Researcher: The site on this target, a DUF1801 domain-containing protein from Alphaproteobacteria, features a helical phenylalanine with acidic residues nearby. The starting design is an 85-residue minibinder.

Target: MIFIAVSEARKLTSPPNVTLEKIRAFLLSLPDVTEGMSWDAVSFKVNKKAIVFWNPKYDCPVFKVTMDERDFLLEVDGETFFTTDHHRNYPCILGRPEKLDFDWVKANLMRTWRKQVSKATLKIFDSKN

Starting binder: NKKEEEIKELEEIIEELIELIEVIEELIKALVRKLFVLKAKKDGKKNDKIIKRIKKIVIQLKVLKKYLQAELQKVQKELKKLKKQ

A model of the two together, with the target as the first chain:
Amino acid sequence: MIFIAVSEARKLTSPPNVTLEKIRAFLLSLPDVTEGMSWDAVSFKVNKKAIVFWNPKYDCPVFKVTMDERDFLLEVDGETFFTTDHHRNYPCILGRPEKLDFDWVKANLMRTWRKQVSKATLKIFDSKN
Amino acid sequence: NKKEEEIKELEEIIEELIELIEVIEELIKALVRKLFVLKAKKDGKKNDKIIKRIKKIVIQLKVLKKYLQAELQKVQKELKKLKKQ
């Protein structure tokens, strides 16, 4: 009973499942990632290319995905993922922090980082595990 | 009485439909996570066939979810009408 009550109280008062701090910690653990600002949004970059933005208007992350992946995510999990009029013509998707699965977030960010990081750095990274 | 029994039966059906929809939603989320984990591997091209199969399963689960949501709405409407009598 006490464990159930604590779990329920923790759920009501917990931060969102995904936070800027969790994203920051994960991305800055990767080689050559830097944090900065892209206009008014916190952004993380590798090799001068953005990996992800934290959109201040919607207070949520904006992920890179293909257009087909975006359409798929919107179709199958529109409660978590969404787009806006400003974003709908770009290969990106917004996610609600309270609904996002952080393992999905890490997988998508890793994939974006792998595509953008230098081949030399990626080779060293992969040789370590 | 018969009316009270019918109300209880509809309420039980509604509870079962909600629970089933929630289970399907959890499965969709888990499979979507698996899709993107597979896409993130360094040799991800080897997983193209599995990715395509899982995508199809997720789409089919979404179709089932939609069907169950429509059934839930029908039963909820029936219950509301019965309670008005």

How do they meet?

Modeller: All structures and binding effects here are computed, with no experimental measurement behind them. Both binder helices contact the target's Phe72, through Val32, Leu35, Lys55, Val58 and Ile59. The binder's Phe36 lies against target Leu73 and Trp104, while its Lys29, Arg33, Lys39 and Lys65 pair with target Asp77, Asp101, Glu69 and Glu79, respectively.

Researcher: What does I24V/V58A/V63K do?

Modeller: Predicted binding is stronger, and this variant becomes the baseline. Of these positions, only 58 contacts the target: valine reaches Phe72 and Val76, whereas the smaller alanine keeps just Phe72. Losing a contact doesn't explain the gain, and no substitution can be credited alone.

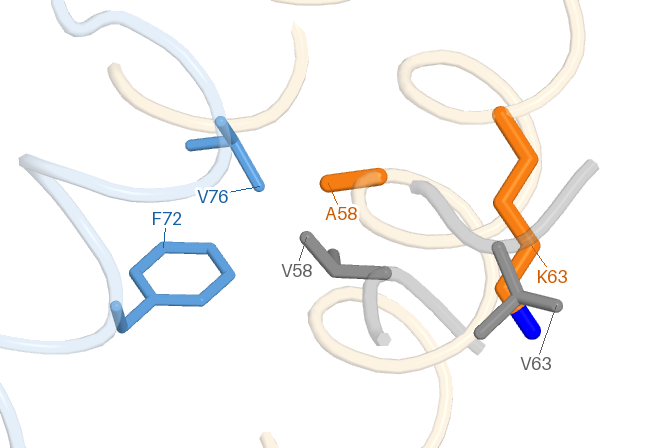
V58A and V63K with target Phe72 and Val76, showing old side chains in gray, new ones in orange and target residues in blue. Dashes in these pictures mark polar contacts in a single prediction; a bond that most other predictions lack is treated as absent in the text.

Researcher: And E12L/E26D/K29L on that baseline?

Modeller: Predicted binding is much weaker. The binder's Lys29 forms a salt bridge with target Asp77 and hydrogen bonds to Thr80 and the Lys99 backbone. Leucine can make none of these, which is the likely cause, since positions 12 and 26 stay clear of the target.

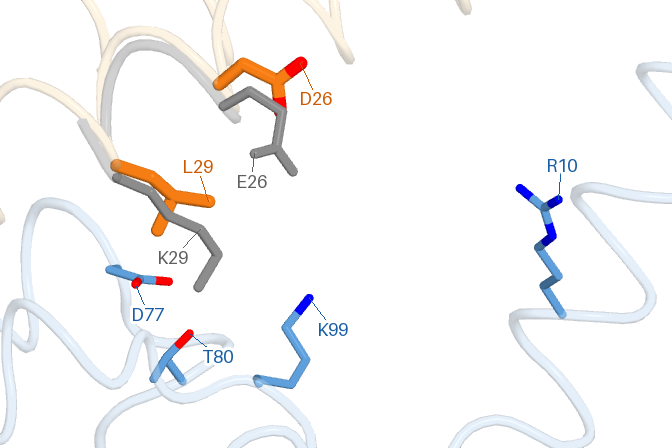
K29L and E26D with target Arg10, Asp77, Thr80 and Lys99.

Researcher: What about E16D/E22Q/K29Q?

Modeller: Predicted binding hardly changes. Glutamine at 29 gives up the target's Asp77 and Thr80 but still hydrogen bonds to its Lys99 backbone, which may be the more important link. The binder's Asp16 and Gln22 merely graze target Phe3 and Arg10.

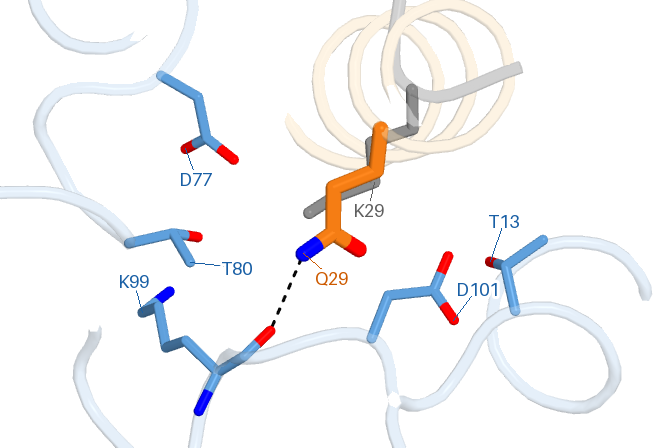
K29Q with target Thr13, Asp77, Thr80, Lys99 and Asp101.

Researcher: How does E25K/E26D/R33A fare?

Modeller: It leaves predicted binding about the same. Lysine at 25 turns a repulsion with target Glu79 into a salt bridge, although binder Lys65 loses its own bridge there. Asp26 gains a hydrogen bond to target Thr13. Alanine at 33 surrenders the Asp101 bridge but touches target Asp103 and Trp104. Gains and losses may cancel.

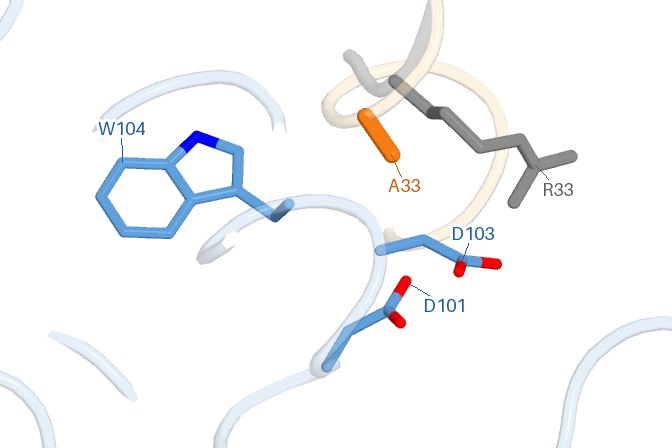
R33A with target Asp101, Asp103 and Trp104.

Researcher: What happens with R33T/A58V/I59K?

Modeller: There is little change in predicted binding. Threonine at 33 replaces the salt bridge to target Asp101 with a hydrogen bond and also reaches Trp104, so arginine appears dispensable. Valine at 58 regains target Val76, and lysine at 59 stays against Phe72, while binder Val32 loses that ring.

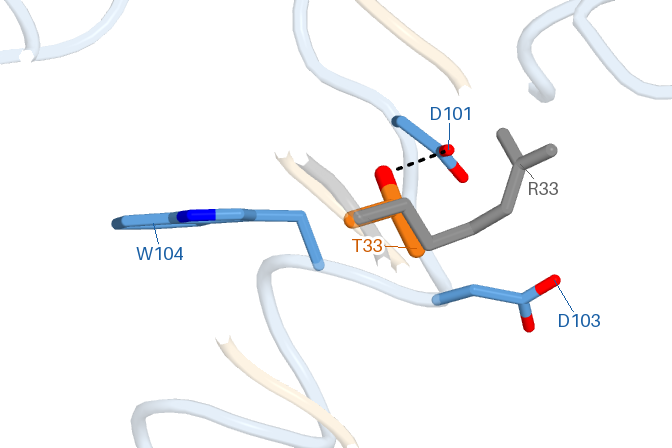
R33T with target Asp101, Asp103 and Trp104, the old binder overlaid on the new pose.

Researcher: And E15D/V32S/K39R?

Modeller: Predicted binding becomes far weaker. Arginine at 39 keeps the bridge to target Glu69 and adds Asp68, though it remains near the positive Arg111. Position 15 makes no contact. I suspect position 32, where a valine resting on target Phe72 becomes a small, polar serine that only brushes Phe72, Leu73 and Trp104.

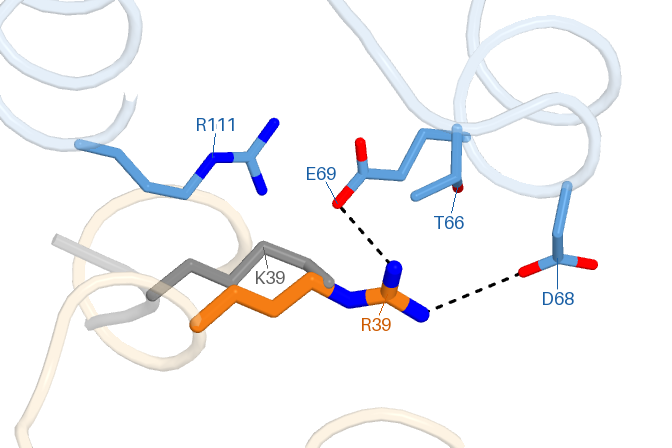
K39R with target Thr66, Asp68, Glu69 and Arg111.

Researcher: What does V32F/V37L/K65N give?

Modeller: Much weaker predicted binding, with no reliable placement of the binder, so new contacts can't be read. Phenylalanine may be too bulky for Val32's spot beside target Phe72. However, the variant also removes the lysine that pairs with target Glu79 and enlarges binder Val37, which skims Ala107.

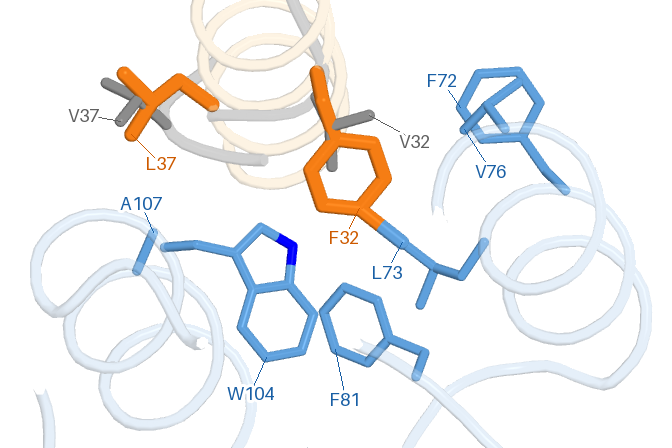
V32F and V37L with target Phe72, Leu73, Val76, Phe81, Trp104 and Ala107.

Researcher: How about E15S/E19Q/I28M?

Modeller: Here predicted binding is far weaker. Methionine at 28 lies against target Val76 as isoleucine does, and positions 15 and 19 touch nothing. Yet the neighbouring binder Lys29 loses its links to target Asp77, Thr80 and Lys99. The longer, flexible methionine may shift how the helix sits, though it isn't tested alone.

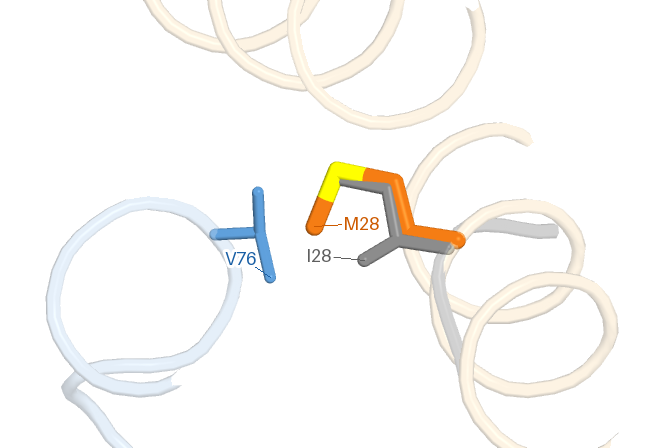
I28M with target Val76.

Researcher: What comes of E22Q/I28V/V32Y?

Modeller: Predicted binding is much weaker, and the complex has no trustworthy arrangement. E22Q is tolerated in an earlier variant, which points toward the other substitutions. Shortening binder Ile28 could loosen its contact with target Val76, while tyrosine at 32 could crowd Phe72.

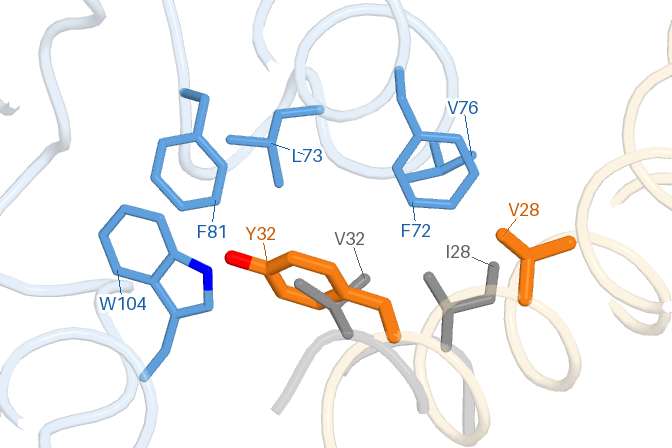
V32Y and I28V with target Phe72, Leu73, Val76, Phe81 and Trp104.

Researcher: And E15D/E22I/V37K?

Modeller: Predicted binding holds steady. Binder positions 15 and 22 remain out of contact. Valine at 37 skims target Ala107, and lysine just adds a glancing touch on Asp103, suggesting a permissive edge position. This also makes E15D an unlikely cause of the loss with E15D/V32S/K39R.

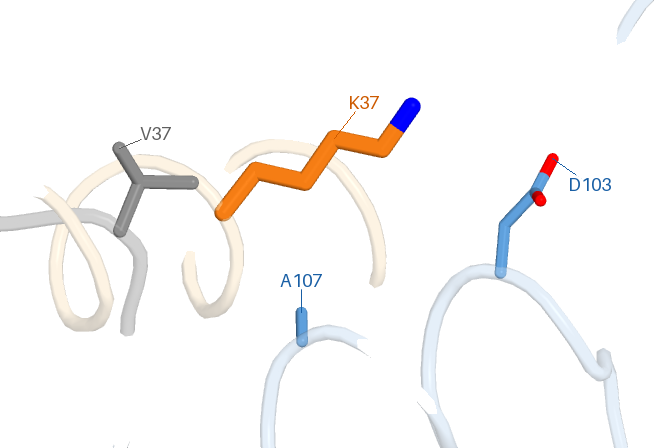
V37K with target Asp103 and Ala107.

Researcher: What about E19K/K55L/K65R?

Modeller: This variant's predicted binding is far weaker, with no dependable pose. In the baseline, Lys55 lies against target Phe72, Lys65 pairs with target Glu79, and Glu19 makes no contact. Branched leucine may fit the ring less well than lysine's slender chain, but the contacts don't identify a cause.

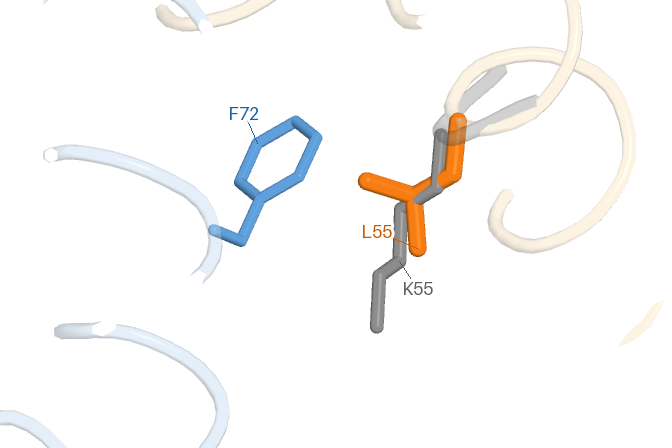
K55L with target Phe72, the variant overlaid on the earlier design's pose.

Researcher: How does E12M/E16L/K29Q compare?

Modeller: Predicted binding is weaker. Glutamine at 29 again loses target Asp77 and Thr80 while keeping the Lys99 backbone bond, and now touches Asp101. Since K29Q is tolerated with other partners, replacing the binder's glutamates at 12 and 16 with hydrophobic residues may contribute, although neither position contacts the target.

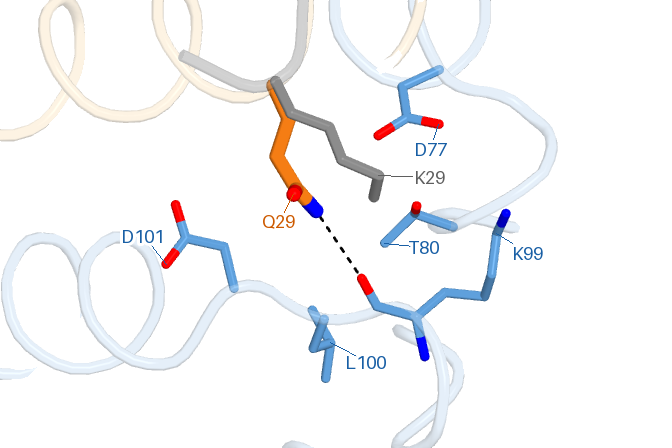
K29Q with target Asp77, Thr80, Lys99, Leu100 and Asp101.

Researcher: And E15I/E19N?

Modeller: Predicted binding is essentially unchanged. Neither binder position has a lasting target contact before or after. That tolerance adds to the suspicion that I28M drives the loss with E15S/E19Q/I28M.

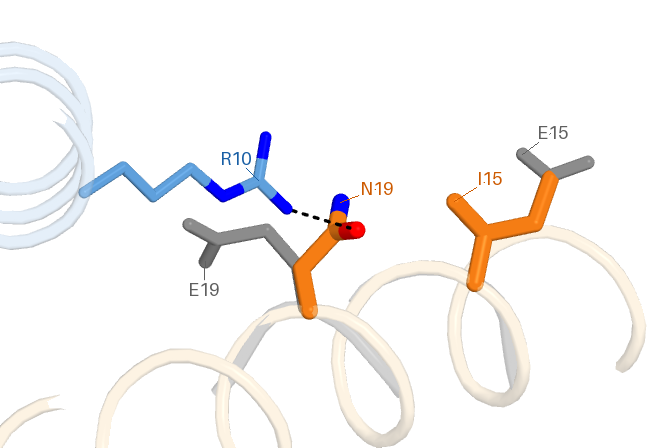
E15I and E19N with target Arg10, the old binder overlaid on the new pose.

Researcher: What does E25Q/I59R do?

Modeller: It makes predicted binding stronger and becomes the baseline. Glutamine at 25 removes a negative charge near target Glu79 and hydrogen bonds to Asp77. Arginine at 59 keeps isoleucine's contact with target Phe72 and adds a salt bridge to Glu75. Both suit this acidic surface, so either may be responsible. The gain comes despite binder Lys29 losing its Asp77 bridge and Val32 easing away from Phe72.

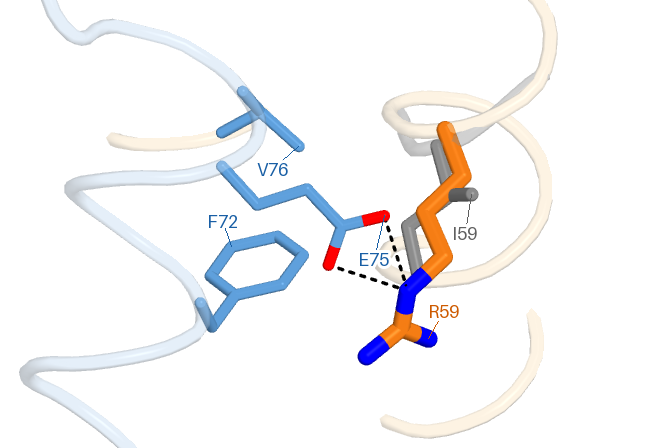
I59R with target Phe72, Glu75 and Val76.

Researcher: From there, what about E4M/L20K/V37I?

Modeller: Predicted binding stays level. Binder positions 4 and 20 are out of contact, and isoleucine at 37 skims target Ala107 just as valine does, so the interface has little reason to respond.

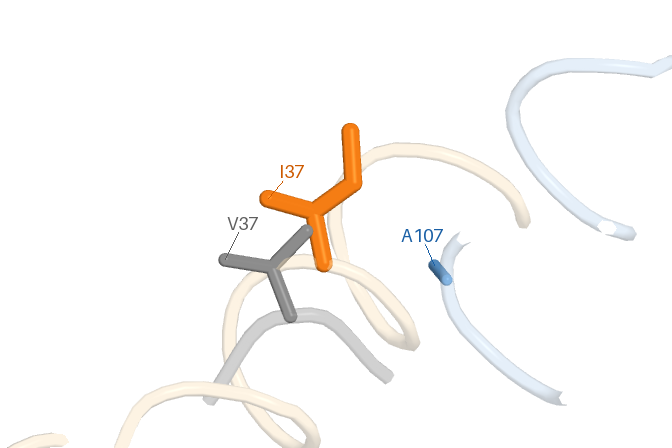
V37I with target Ala107.

Researcher: And E15I/L82I/K83M?

Modeller: No real difference appears in predicted binding. Position 15 on the binder's first helix and positions 82 and 83 near the end of its second engage the target with neither the old nor the new side chains.

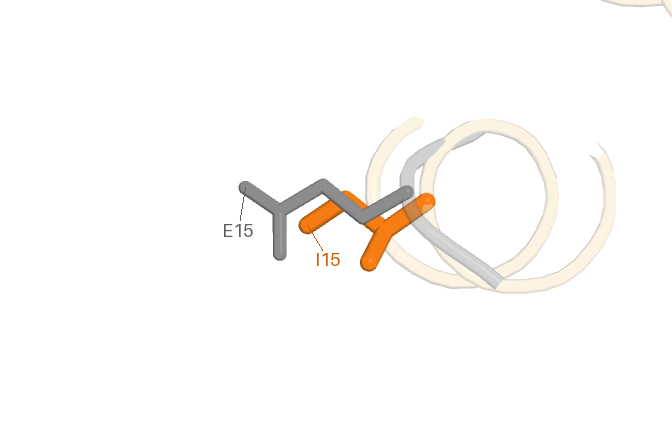
E15I, with no target residue near enough to draw.

Researcher: How does N1S/V32I/K39L fare?

Modeller: Predicted binding is about equal to the baseline's. Where binder Val32 makes only light contacts, isoleucine settles against target Leu73, Val76, Asp77 and Trp104, so modest aliphatic growth seems to fit. Leucine at 39 loses the salt bridge to target Glu69 but lies against Glu69 and Arg111. Position 1 makes no contact.

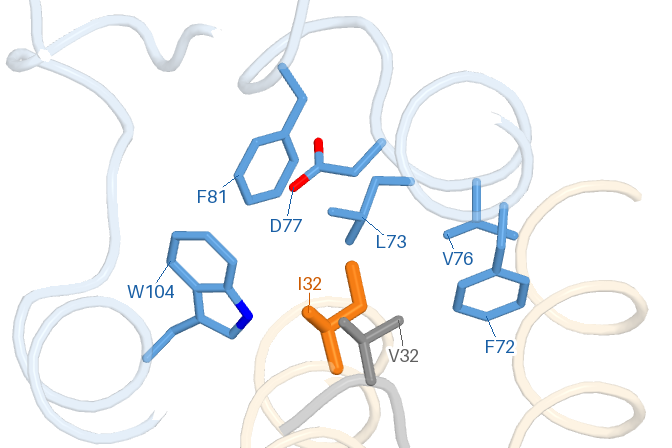
V32I with target Phe72, Leu73, Val76, Asp77, Phe81 and Trp104.

Researcher: What about K39L/L79Y?

Modeller: Predicted binding barely moves. Leucine at 39 trades target Glu69 for contact with Arg111, and binder position 79 stays off the interface. With no V32I to compensate, this suggests the Glu69 salt bridge is replaceable.

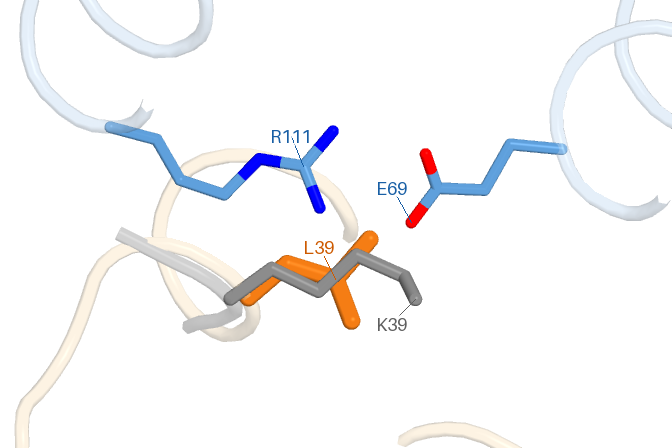
K39L with target Glu69 and Arg111.

Researcher: And F36E/K39H/A40Q?

Modeller: Predicted binding is much the same. Glutamate at 36 loses phenylalanine's contacts with target Glu69 and Leu73, but keeps Trp104, hydrogen bonds to Asn108 and forms a salt bridge with Arg111. Histidine at 39 touches target Glu69 without a bridge, and it and Gln40 lie against Arg111, with Gln40 also reaching Arg114. Binder Lys29 regains Asp77, and Val32 settles against Leu73 and Trp104. Together these may offset the lost ring.

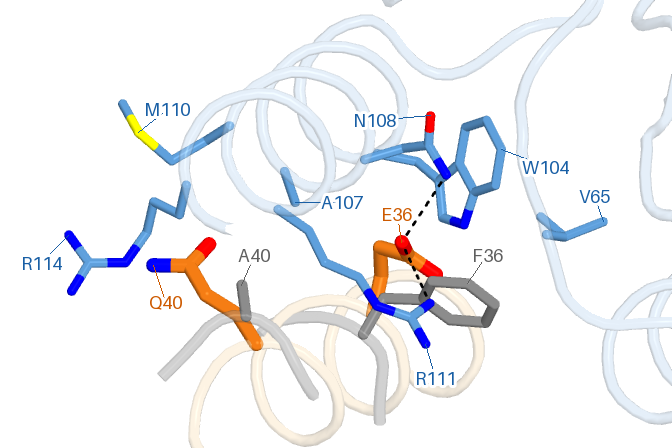
F36E and A40Q with target Trp104, Ala107, Asn108, Arg111 and Arg114.

Researcher: Which design comes out best overall?

Modeller: The baseline carrying I24V/E25Q/V58A/I59R/V63K, which has stronger predicted binding than the start and a confidently modelled interface.

Final binder: NKKEEEIKELEEIIEELIELIEVVQELIKALVRKLFVLKAKKDGKKNDKIIKRIKKIARQLKKLKKYLQAELQKVQKELKKLKKQ

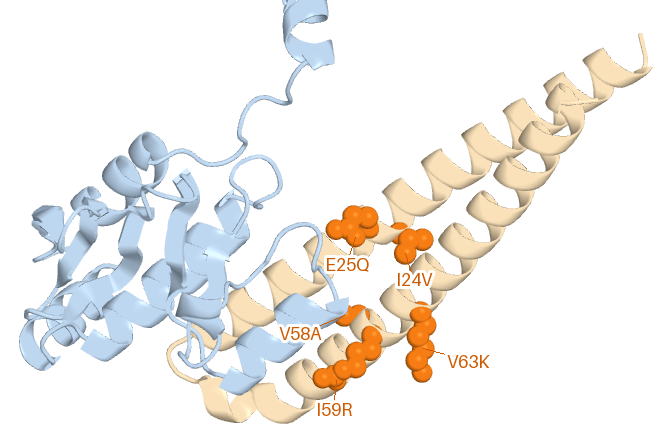
The final complex, with the target in pale blue, the binder in pale orange and side chains that differ from the start as orange spheres.

Researcher: So what does this target want from a binder?

Modeller: The predictions favor covering the target's Phe72 and Val76 with binder Ile28, Leu35, a small residue at 58, and the long chains of Lys55, Arg59 and Lys62. Position 32 suits valine or isoleucine. Phe36 spans target Leu73, Trp104 and Arg111, although glutamate is tolerated there alongside changes at 39 and 40.

Around that core, they favor polar or positive partners for the target's acidic residues: Gln25 for Asp77, Arg59 for Glu75, Lys55 for Asp68 and Lys65 for Glu79. Position 29 appears to need a hydrogen bond donor for the target's Lys99 backbone, preferably lysine. Positions 33, 37 and 39 accept varied side chains.

They disfavor leucine at 29 and serine or aromatics at 32, and suggest caution in replacing Ile28, Lys55 or Lys65. Each of those warnings is an inference from variants with several substitutions.